Target, holo-[acyl-carrier-protein] synthase from the Parcubacteria group: MIGIDIADIKRFKKIKQEDFSLWEKVFTDSEWEYCFNKPNPSQHLAGIFASKEAVMKAVGSDIMKRYDLIEVTHDGNGKPNVVLKTKEIHKLEISISHDGGLAIAVAIKIK

Starting antibody Fv: VH: EVQLVESGGGLVKPGGSLKLSCAASGFTIDDYSMSWVRQTPEKRLELVAHIHFIGGITYYPDTVKGRFTISRDNAKNTLYLQMSSLKSEDTAMYYCTRDDDSSASVEYWGQGTTLTVSS VL: DIVMTQSHKFMSTSVGDRVSITCKASQDVGNFLAWYQQRPGQSPKLLIYSASNRHTGVPDRFTGSGSGTDFTFTISSVQAEDLAVYYCQQRYKQIFTFGGGTKLEIK

The two are predicted to dock like this:
């Protein structure tokens, strides 16, 4: 009931804010707005993507490749949280870190 | 330098199946978005399958959804199109394509391989 | 799906002439528009991306303009090797679509 994922930030460097229509299967409006309000959007895009991959690994086949069912939000202190749009309720905690051109995320399913 | 070589085309009866291959060289297929684009006898260009370099997310127009599957084998650096439930309107030249670095256009096209669906 | 319409299927011109080919999108596609050339017996070849940017190696007689729904591709001085079919393509959606093509014939 734990998932981890690593994403290479370089793969997100060419994504521009006006590209949202190309990425709407992966990122929500709110996630997109959050990332592009930051000085380094590609870092945050990679972090959210890694978080969704980690969540998929922690939950399993119910949401595999269902990026649309996973929304990453941030509280007032910048702490990431996950909202799942599944019929079954899953409680998860996530953490995201960036270093060395990589974004890493961990997701832990809490029953 | 970049080369895309399609193979596997042929004559198939309606309802049949066929798998196309695209051998890529000069780049790693996992690093770029790639597609299968067909050209009908009327010279129309149509996307039939697209695979995105991030997450390997696939896209299909409604005309082929459920019948066609795009996939890749990174070890062989090869892109595939599995086709089933073929119809006469699937008759076309099938191109393997690679997007540019920014995914703003189709930068490379193969020579194409021909599929004919006929009784 | 976003429908791309090229109203002229054929256009006839002479070497040295200016010719313009139009493309209309069924919805606003911003500047996410590419143009391709397909010479007889060849695969399509990218000319213009993002509505107005020439791809590497494309002569500057080829230009693109427009945004939103109305786009124009112009050859400022047609040459014999420009005999081809020209296609527009929207890149606004991952399920991209092409115009029907405009065949340029040289008198």
């Amino acid at each position: 009931m734990i998932g981890i994922d690593i994403a290479d930030i370089k793969r997100f460097k060419k994504i521009k804010q006006e590209d949202f229509s190309l990425w709407e299967k992966v990122f929500t409006d709110s996630e997109w707005e959050y990332c592009f309000n930051k000085p380094n959007p590609s870092q945050h895009l990679a972090g959210i993507f890694a978080s969704k991959e980690a969540v998929m690994k922690a939950v399993g086949s119910d949401i595999m490749k269902r990026y649309d069912l996973i929304e990453v939000t941030h509280d007032g202190n910048g702490k990431p949280n996950v909202v799942l749009k599944t019929k079954e309720i899953h409680k998860l905690e996530i953490s995201i870190s960036h270093d060395g051109g990589l974004a890493i995320a961990v997701a832990i399913k809490i029953k | 330098e970049v080369q895309l070589v399609e193979s596997g085309g042929g004559l198939v009866k309606p309802g049949g199946s066929l798998k196309l291959s695209c051998a890529a060289s000069g780049f790693t297929i996992d690093d770029y978005s790639m597609s299968w684009v067909r050209q009908t006898p009327e010279k129309r260009l149509e996307l039939v399958a697209h695979i995105h370099f991030i997450g390997g997310i696939t896209y299909y127009p409604d005309t082929v959804k459920g019948r066609f599957t795009i996939s890749r084998d990174n070890a062989k650096n090869t892109l595939y199109l599995q086709m089933s439930s073929l119809k006469s309107e699937d008759t076309a030249m099938y191109y393997c394509t690679r997007d540019d670095d920014s995914s703003a256009s189709v930068e490379y096209w193969g020579q194409g391989t021909t599929l004919t669906v006929s009784s | 799906d976003i429908v791309m319409t090229q109203s002229h299927k054929f256009m006839s011109t002479s070497v040295g002439d200016r010719v313009s080919i139009t493309c209309k999108a069924s919805q606003d596609v911003g500047n996410f528009l590419a143009w391709y050339q397909q010479r007889p017996g060849q695969s399509p070849k990218l000319l213009i991306y993002s509505a107005s940017n020439r791809h590497t190696g494309v002569p500057d007689r080829f230009t693109g303009s427009g945004s939103g729904t109305d786009f124009t591709f112009t050859i400022s001085s047609v040459q014999a090797e420009d005999l081809a079919v020209y296609y527009c393509q929207q890149r606004y959606k991952q399920i991209f679509t092409f115009g029907g093509g405009t065949k340029l014939e040289i008198k």

The target site spans helices and loops. It combines hydrophobic and aromatic residues (Phe12, Leu22, Trp23, Val26, Phe49, Tyr67) with basic ones (Arg11, Lys14, Lys16, Lys25, Lys65) and acidic ones (Glu18, Asp19, Glu24). Numbering runs sequentially along each chain, not by an antibody scheme.

All structures are computed, and the effect of each substitution is inferred from the predicted interface rather than measured. Each variant is built on and compared with the incumbent, the best design so far.

## Variant 1

Problem: Heavy-chain Asp31 only grazes target Arg11. What does Asp31 to Trp do?

Solution: It is predicted to impair binding, and no reliable pose emerges. Losing a negative charge near the arginine may be the cost.

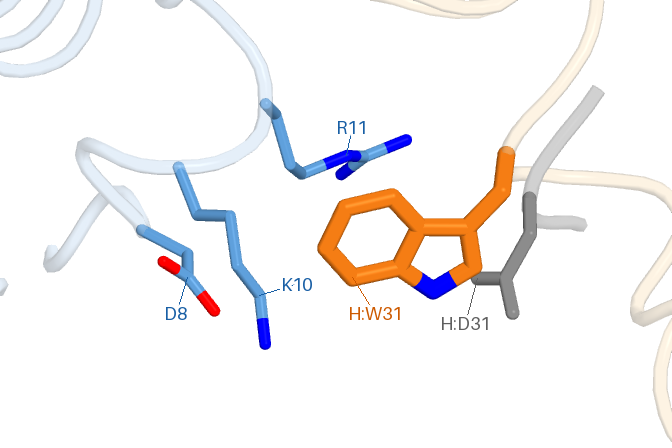
Heavy-chain Asp31 to Trp near target Asp8, Lys10 and Arg11, with the old side chain gray, the new one orange and target residues blue. Here and below, any dashes link polar atoms that lie close in one sampled model; the text follows the consensus of the predictions, so the two can differ.

## Variant 2

Problem: Heavy-chain Ile54 nestles among target Arg11, Phe12, Trp23 and Phe49. How does Ile54 to Tyr fare?

Solution: The variant is predicted to bind far more weakly. Its placement is uncertain, but a large ring with a hydroxyl probably fits this mostly nonpolar pocket poorly.

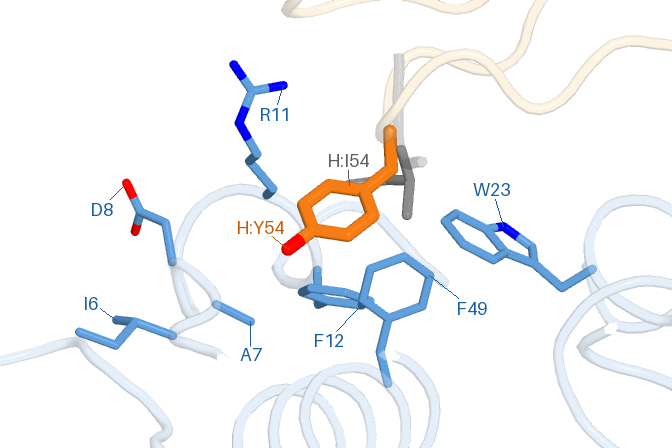
Heavy-chain Ile54 to Tyr among target Arg11, Phe12, Trp23 and Phe49.

## Variant 3

Problem: Light-chain Tyr92 rests on target Ser21 and hydrogen-bonds to it through its own backbone. What follows from Tyr92 to His?

Solution: The calculation disfavors it and gives no dependable pose. Histidine has the same backbone, so the tyrosine ring's packing may matter.

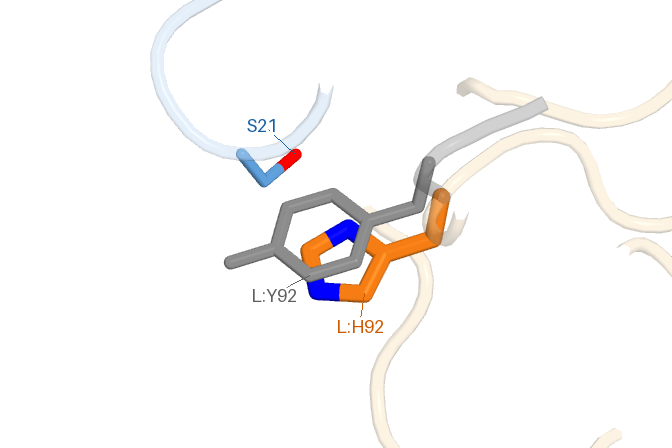
Light-chain Tyr92 to His beside target Ser21.

## Variant 4

Problem: The backbone of heavy-chain Gly55 hydrogen-bonds to target Lys65, and heavy-chain Asp101 forms a salt bridge with target Lys14. What happens with Gly55 to Phe plus Asp101 to Lys?

Solution: The pair is predicted to be strongly deleterious, leaving the pose unresolved. Added bulk, charge repulsion or both could be responsible.

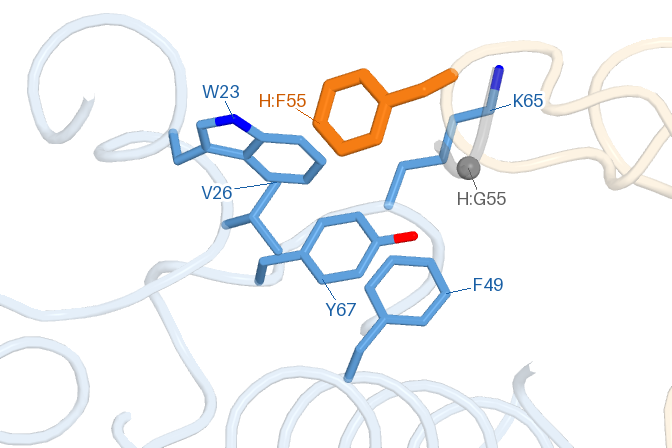
Heavy-chain Gly55 to Phe near target Trp23, Val26, Phe49, Lys65 and Tyr67.

## Variant 5

Problem: Heavy-chain Phe53 lies against target Arg11, and its backbone hydrogen-bonds to that residue. What does Phe53 to Val do?

Solution: The variant is predicted to bind worse. Its contacts cannot be assigned reliably, though valine likely covers less of the arginine than a flat ring does.

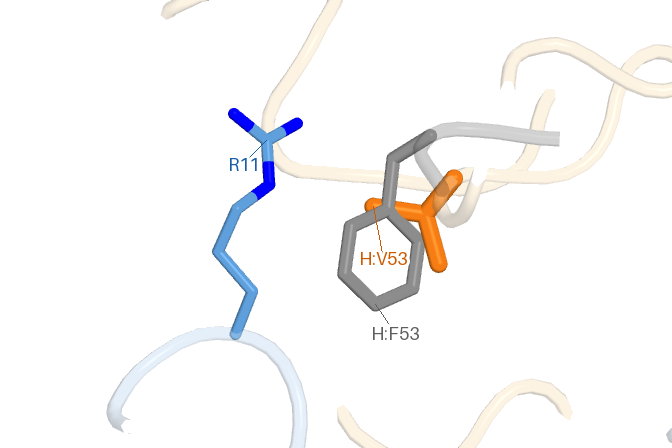
Heavy-chain Phe53 to Val beside target Arg11.

## Variant 6

Problem: Light-chain Phe32 leans on target Glu18. How does Phe32 to Lys compare?

Solution: It is predicted to improve binding greatly, and this variant replaces the starting design as incumbent. The lysine forms a salt bridge with target Asp19, suggesting that positive charge suits this acidic stretch of loop.

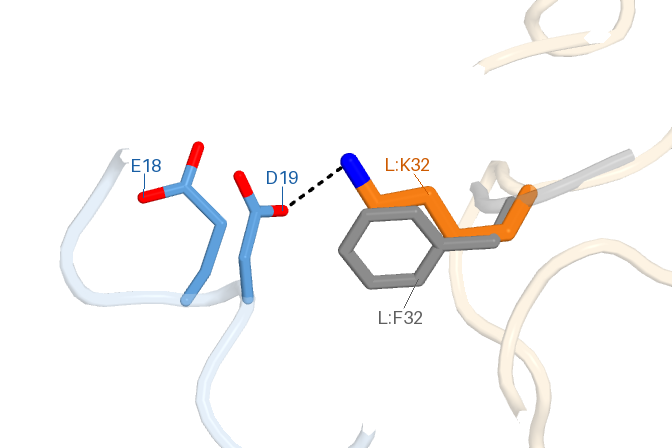
Light-chain Phe32 to Lys beside target Glu18 and Asp19.

## Variant 7

Problem: Light-chain Gln94 touches target Leu22 and hydrogen-bonds to its backbone. What comes of Gln94 to Lys?

Solution: The calculation strongly disfavors it, with no trustworthy pose. Lysine probably cannot reproduce the amide's hydrogen bonding and puts a charge against the leucine.

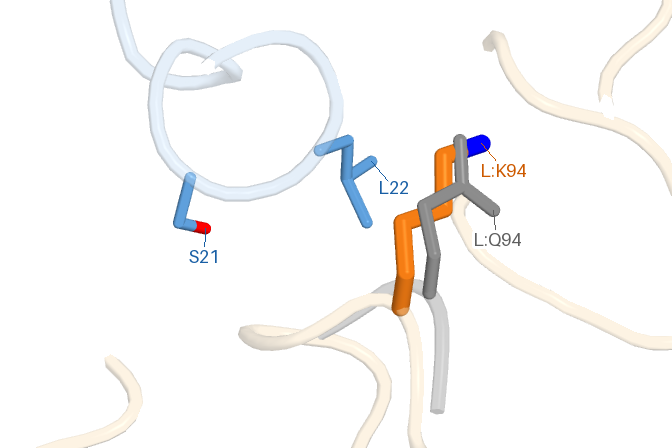
Light-chain Gln94 to Lys beside target Ser21 and Leu22.

## Variant 8

Problem: Heavy-chain Tyr59 lies along target Lys25. What does Tyr59 to Asp do?

Solution: It is predicted to be neutral, so the incumbent stays. Aspartate keeps the contact and adds a salt bridge to that lysine, while heavy-chain Phe53 meets target Trp23. These gains may only offset the lost ring.

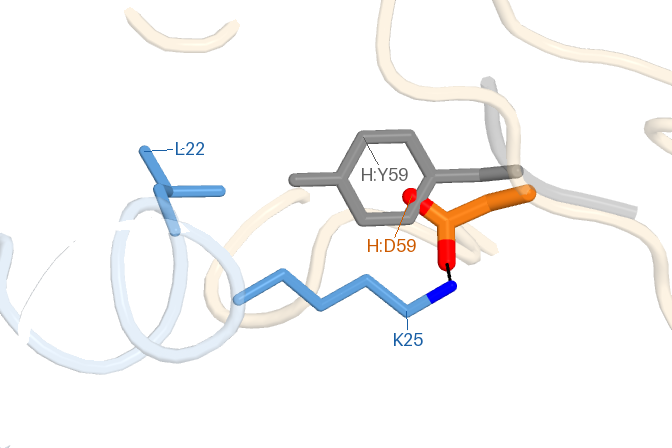
Heavy-chain Tyr59 to Asp near target Leu22 and Lys25.

## Variant 9

Problem: Heavy-chain Phe53 engages target Arg11 by packing and a backbone hydrogen bond. How does Phe53 to Tyr fare?

Solution: The variant is predicted to bind more tightly and becomes the incumbent. Tyrosine keeps both contacts, bonds to the arginine's backbone and reaches target Trp23; heavy-chain Ser102 also meets target Lys14. Given the valine result, the likely advantage is retaining the ring while adding a hydroxyl.

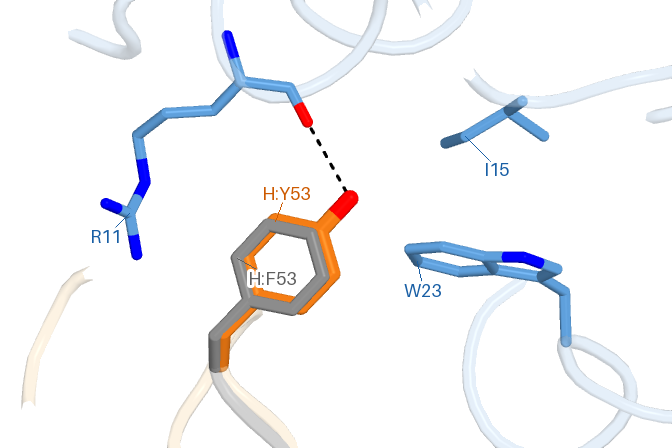
Heavy-chain Phe53 to Tyr near target Arg11, Ile15 and Trp23.

## Variant 10

Problem: Heavy-chain His52 sits against target Trp23. What follows from His52 to Gln?

Solution: The substitution is predicted to be beneficial and is kept. Glutamine preserves that contact and hydrogen-bonds to the backbone of target Leu22, while heavy-chain Tyr53 reaches target Lys14. This apparently outweighs two lost contacts, heavy-chain Thr58 with target Lys25 and heavy-chain Ser102 with target Lys14.

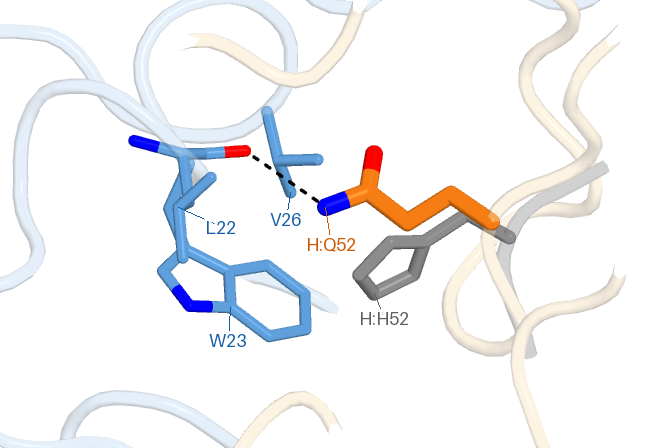
Heavy-chain His52 to Gln near target Leu22, Trp23 and Val26.

## Variant 11

Problem: Light-chain Val29 has no consistent contact with the target. What does Val29 to Ile do?

Solution: Predicted binding is about the same, and valine stays. Isoleucine makes no lasting contact either, which probably explains the result.

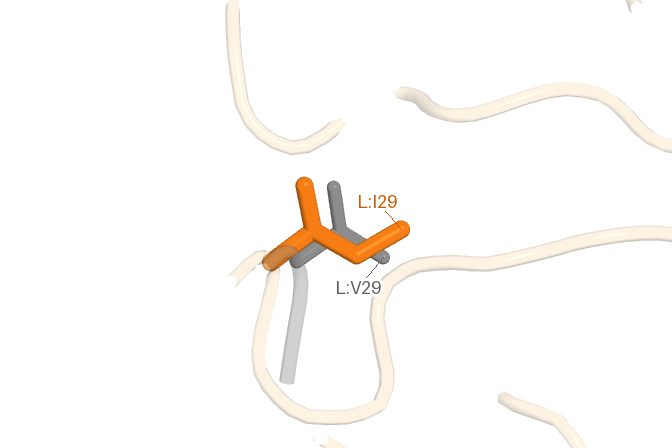
Light-chain Val29 to Ile, with no target residue close enough to draw.

## Variant 12

Problem: Heavy-chain Asp101 now just brushes target Asp19, Leu22 and Trp23. Light-chain Lys32 pairs with target Asp19 but lies near the like charge of target Lys16. What happens with Asp101 to Glu plus Lys32 to Phe?

Solution: Together they are predicted to be neutral, and the incumbent stands. The glutamate's backbone bonds to target Lys14, and phenylalanine returns to target Glu18. Glutamate may compensate for the lost salt bridge, or the lysine may matter less than before; this pair cannot distinguish the two.

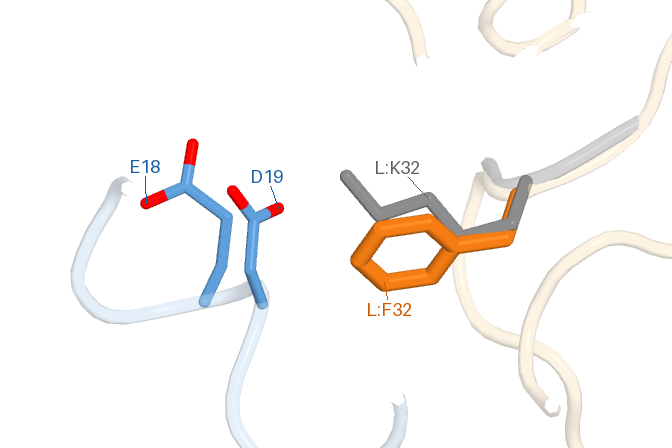
Light-chain Lys32 to Phe beside target Glu18 and Asp19.

## Variant 13

Problem: Heavy-chain Ile57 fits against target Lys25, Val26 and Tyr67. How does Ile57 to Ala compare?

Solution: It is predicted to impair binding. Of those three, alanine reaches only the lysine. The backbone bond from heavy-chain Gly55 shifts from target Lys65 to Tyr67, and heavy-chain Thr58 gains one to target Lys25. Lost hydrophobic packing is the likely cost.

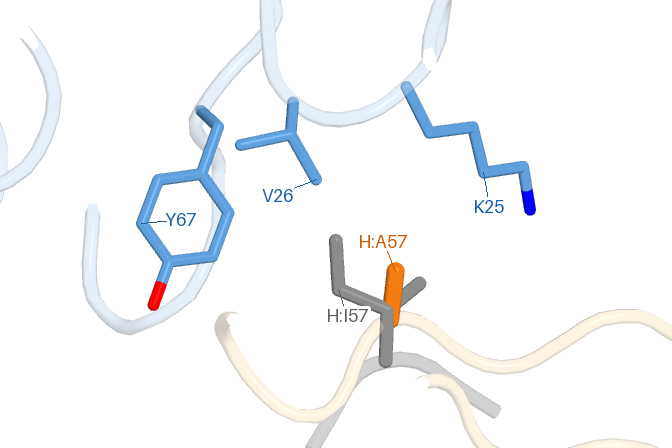
Heavy-chain Ile57 to Ala near target Lys25, Val26 and Tyr67.

## Variant 14

Problem: Heavy-chain Gly55 bonds through its backbone to target Lys65. What does Gly55 to Phe do alone?

Solution: The variant is predicted to bind much worse. The ring contacts target Phe12 and Phe49, but the hydrogen bond disappears. The loop may depend on glycine's small size or flexibility.

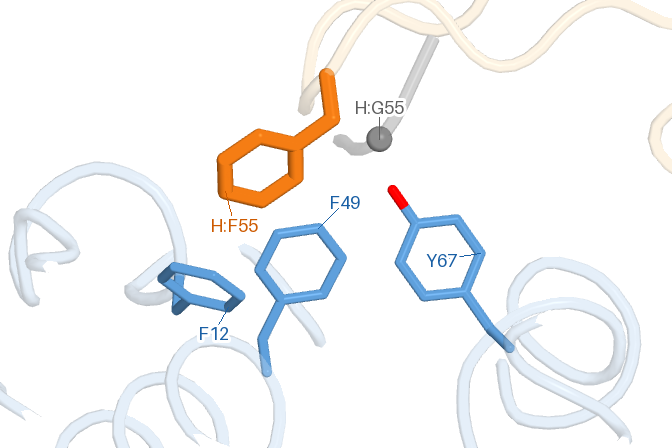
Heavy-chain Gly55 to Phe near target Phe12, Phe49 and Tyr67.

## Variant 15

Problem: Heavy-chain Asp101 skims target Asp19, Leu22 and Trp23, while light-chain Gln94 touches that leucine and bonds to its backbone. What comes of Asp101 to Glu plus Gln94 to Asn?

Solution: The calculation favors the pair, and both join the incumbent. Glutamate settles against target Leu22 and Trp23, and asparagine keeps glutamine's contacts. The longer acid, the shorter amide or both may improve the fit, since neither is tested alone.

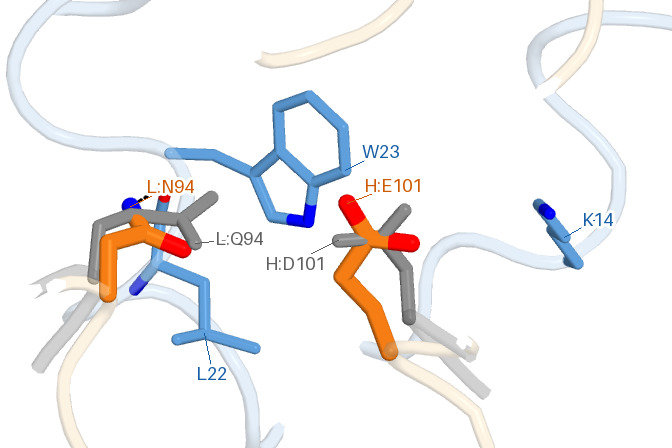
Heavy-chain Asp101 to Glu and light-chain Gln94 to Asn near target Lys14, Leu22 and Trp23.

## Variant 16

Problem: Heavy-chain Ile57 contacts target Val26, Tyr67 and the positively charged Lys25. How does Ile57 to Asp fare?

Solution: It is predicted to be deleterious. Aspartate touches only the lysine, without a salt bridge, and heavy-chain Gly55 loses its bond to target Lys65. As with alanine, too little nonpolar surface is a plausible cause.

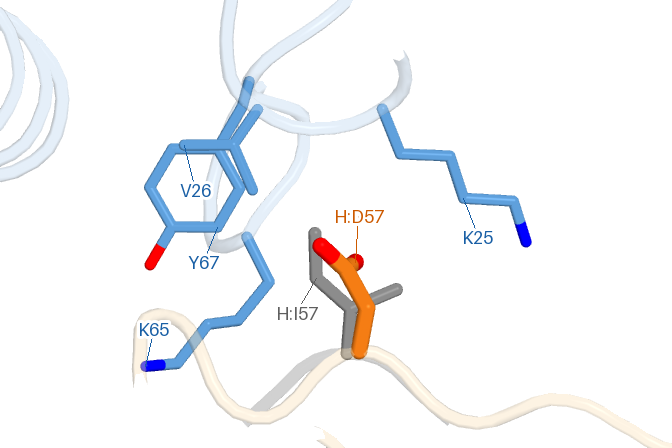
Heavy-chain Ile57 to Asp near target Lys25, Val26, Lys65 and Tyr67.

## Variant 17

Problem: Heavy-chain Tyr32 makes only glancing contact with target Lys14. What does Tyr32 to Asn do?

Solution: Predicted binding hardly changes, so tyrosine stays. Asparagine has no persistent target contact, suggesting that this position contributes little.

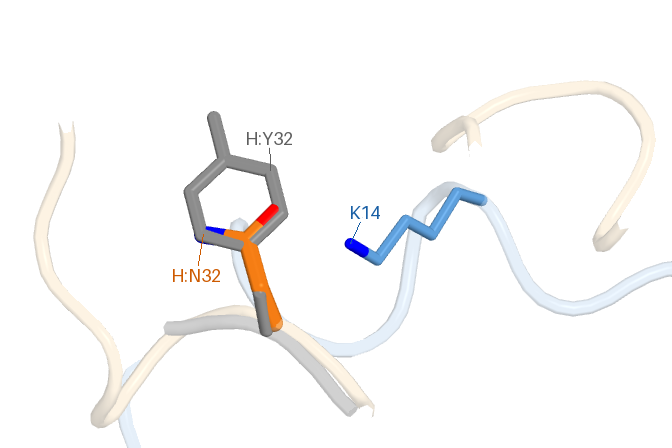
Heavy-chain Tyr32 to Asn near target Lys14.

## What the predictions favor

The best design overall is variant 15: VH: EVQLVESGGGLVKPGGSLKLSCAASGFTIDDYSMSWVRQTPEKRLELVAHIQYIGGITYYPDTVKGRFTISRDNAKNTLYLQMSSLKSEDTAMYYCTRDDESSASVEYWGQGTTLTVSS VL: DIVMTQSHKFMSTSVGDRVSITCKASQDVGNKLAWYQQRPGQSPKLLIYSASNRHTGVPDRFTGSGSGTDFTFTISSVQAEDLAVYYCQQRYKNIFTFGGGTKLEIK

It carries heavy-chain His52 to Gln, Phe53 to Tyr and Asp101 to Glu, with light-chain Phe32 to Lys and Gln94 to Asn. It is predicted to bind far better than the starting design, through a confidently modelled interface.

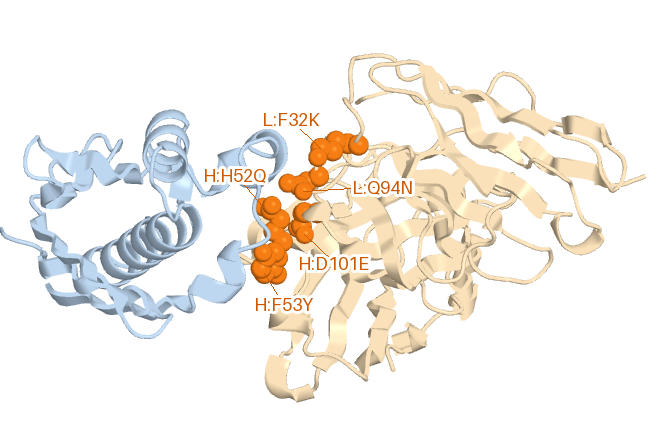
The final complex, with the target pale blue, the binder pale orange and side chains that differ from the start as orange spheres.

In the heavy chain, the predictions favor a closely fitted CDR-H2 loop. Aliphatic Ile54 and Ile57 cover the target's hydrophobic patch, with Gly55 left small. An amide at position 52 and a hydroxyl-bearing ring at 53 each touch target Trp23 while bonding to target backbone. In CDR-H3, Glu101 adds packing, though its benefit appears only alongside light-chain Asn94.

In the light chain, they favor Lys32 facing target Glu18 and Asp19, Tyr92 against target Ser21, and a neutral amide at 94 for the backbone of target Leu22.

They disfavor large rings at heavy-chain 31, 54 and 55, smaller side chains at heavy-chain 53 and 57, histidine at light-chain 92 and lysine at light-chain 94. Opposite charge alone is not enough: neither aspartate placed beside target Lys25 is predicted to improve binding.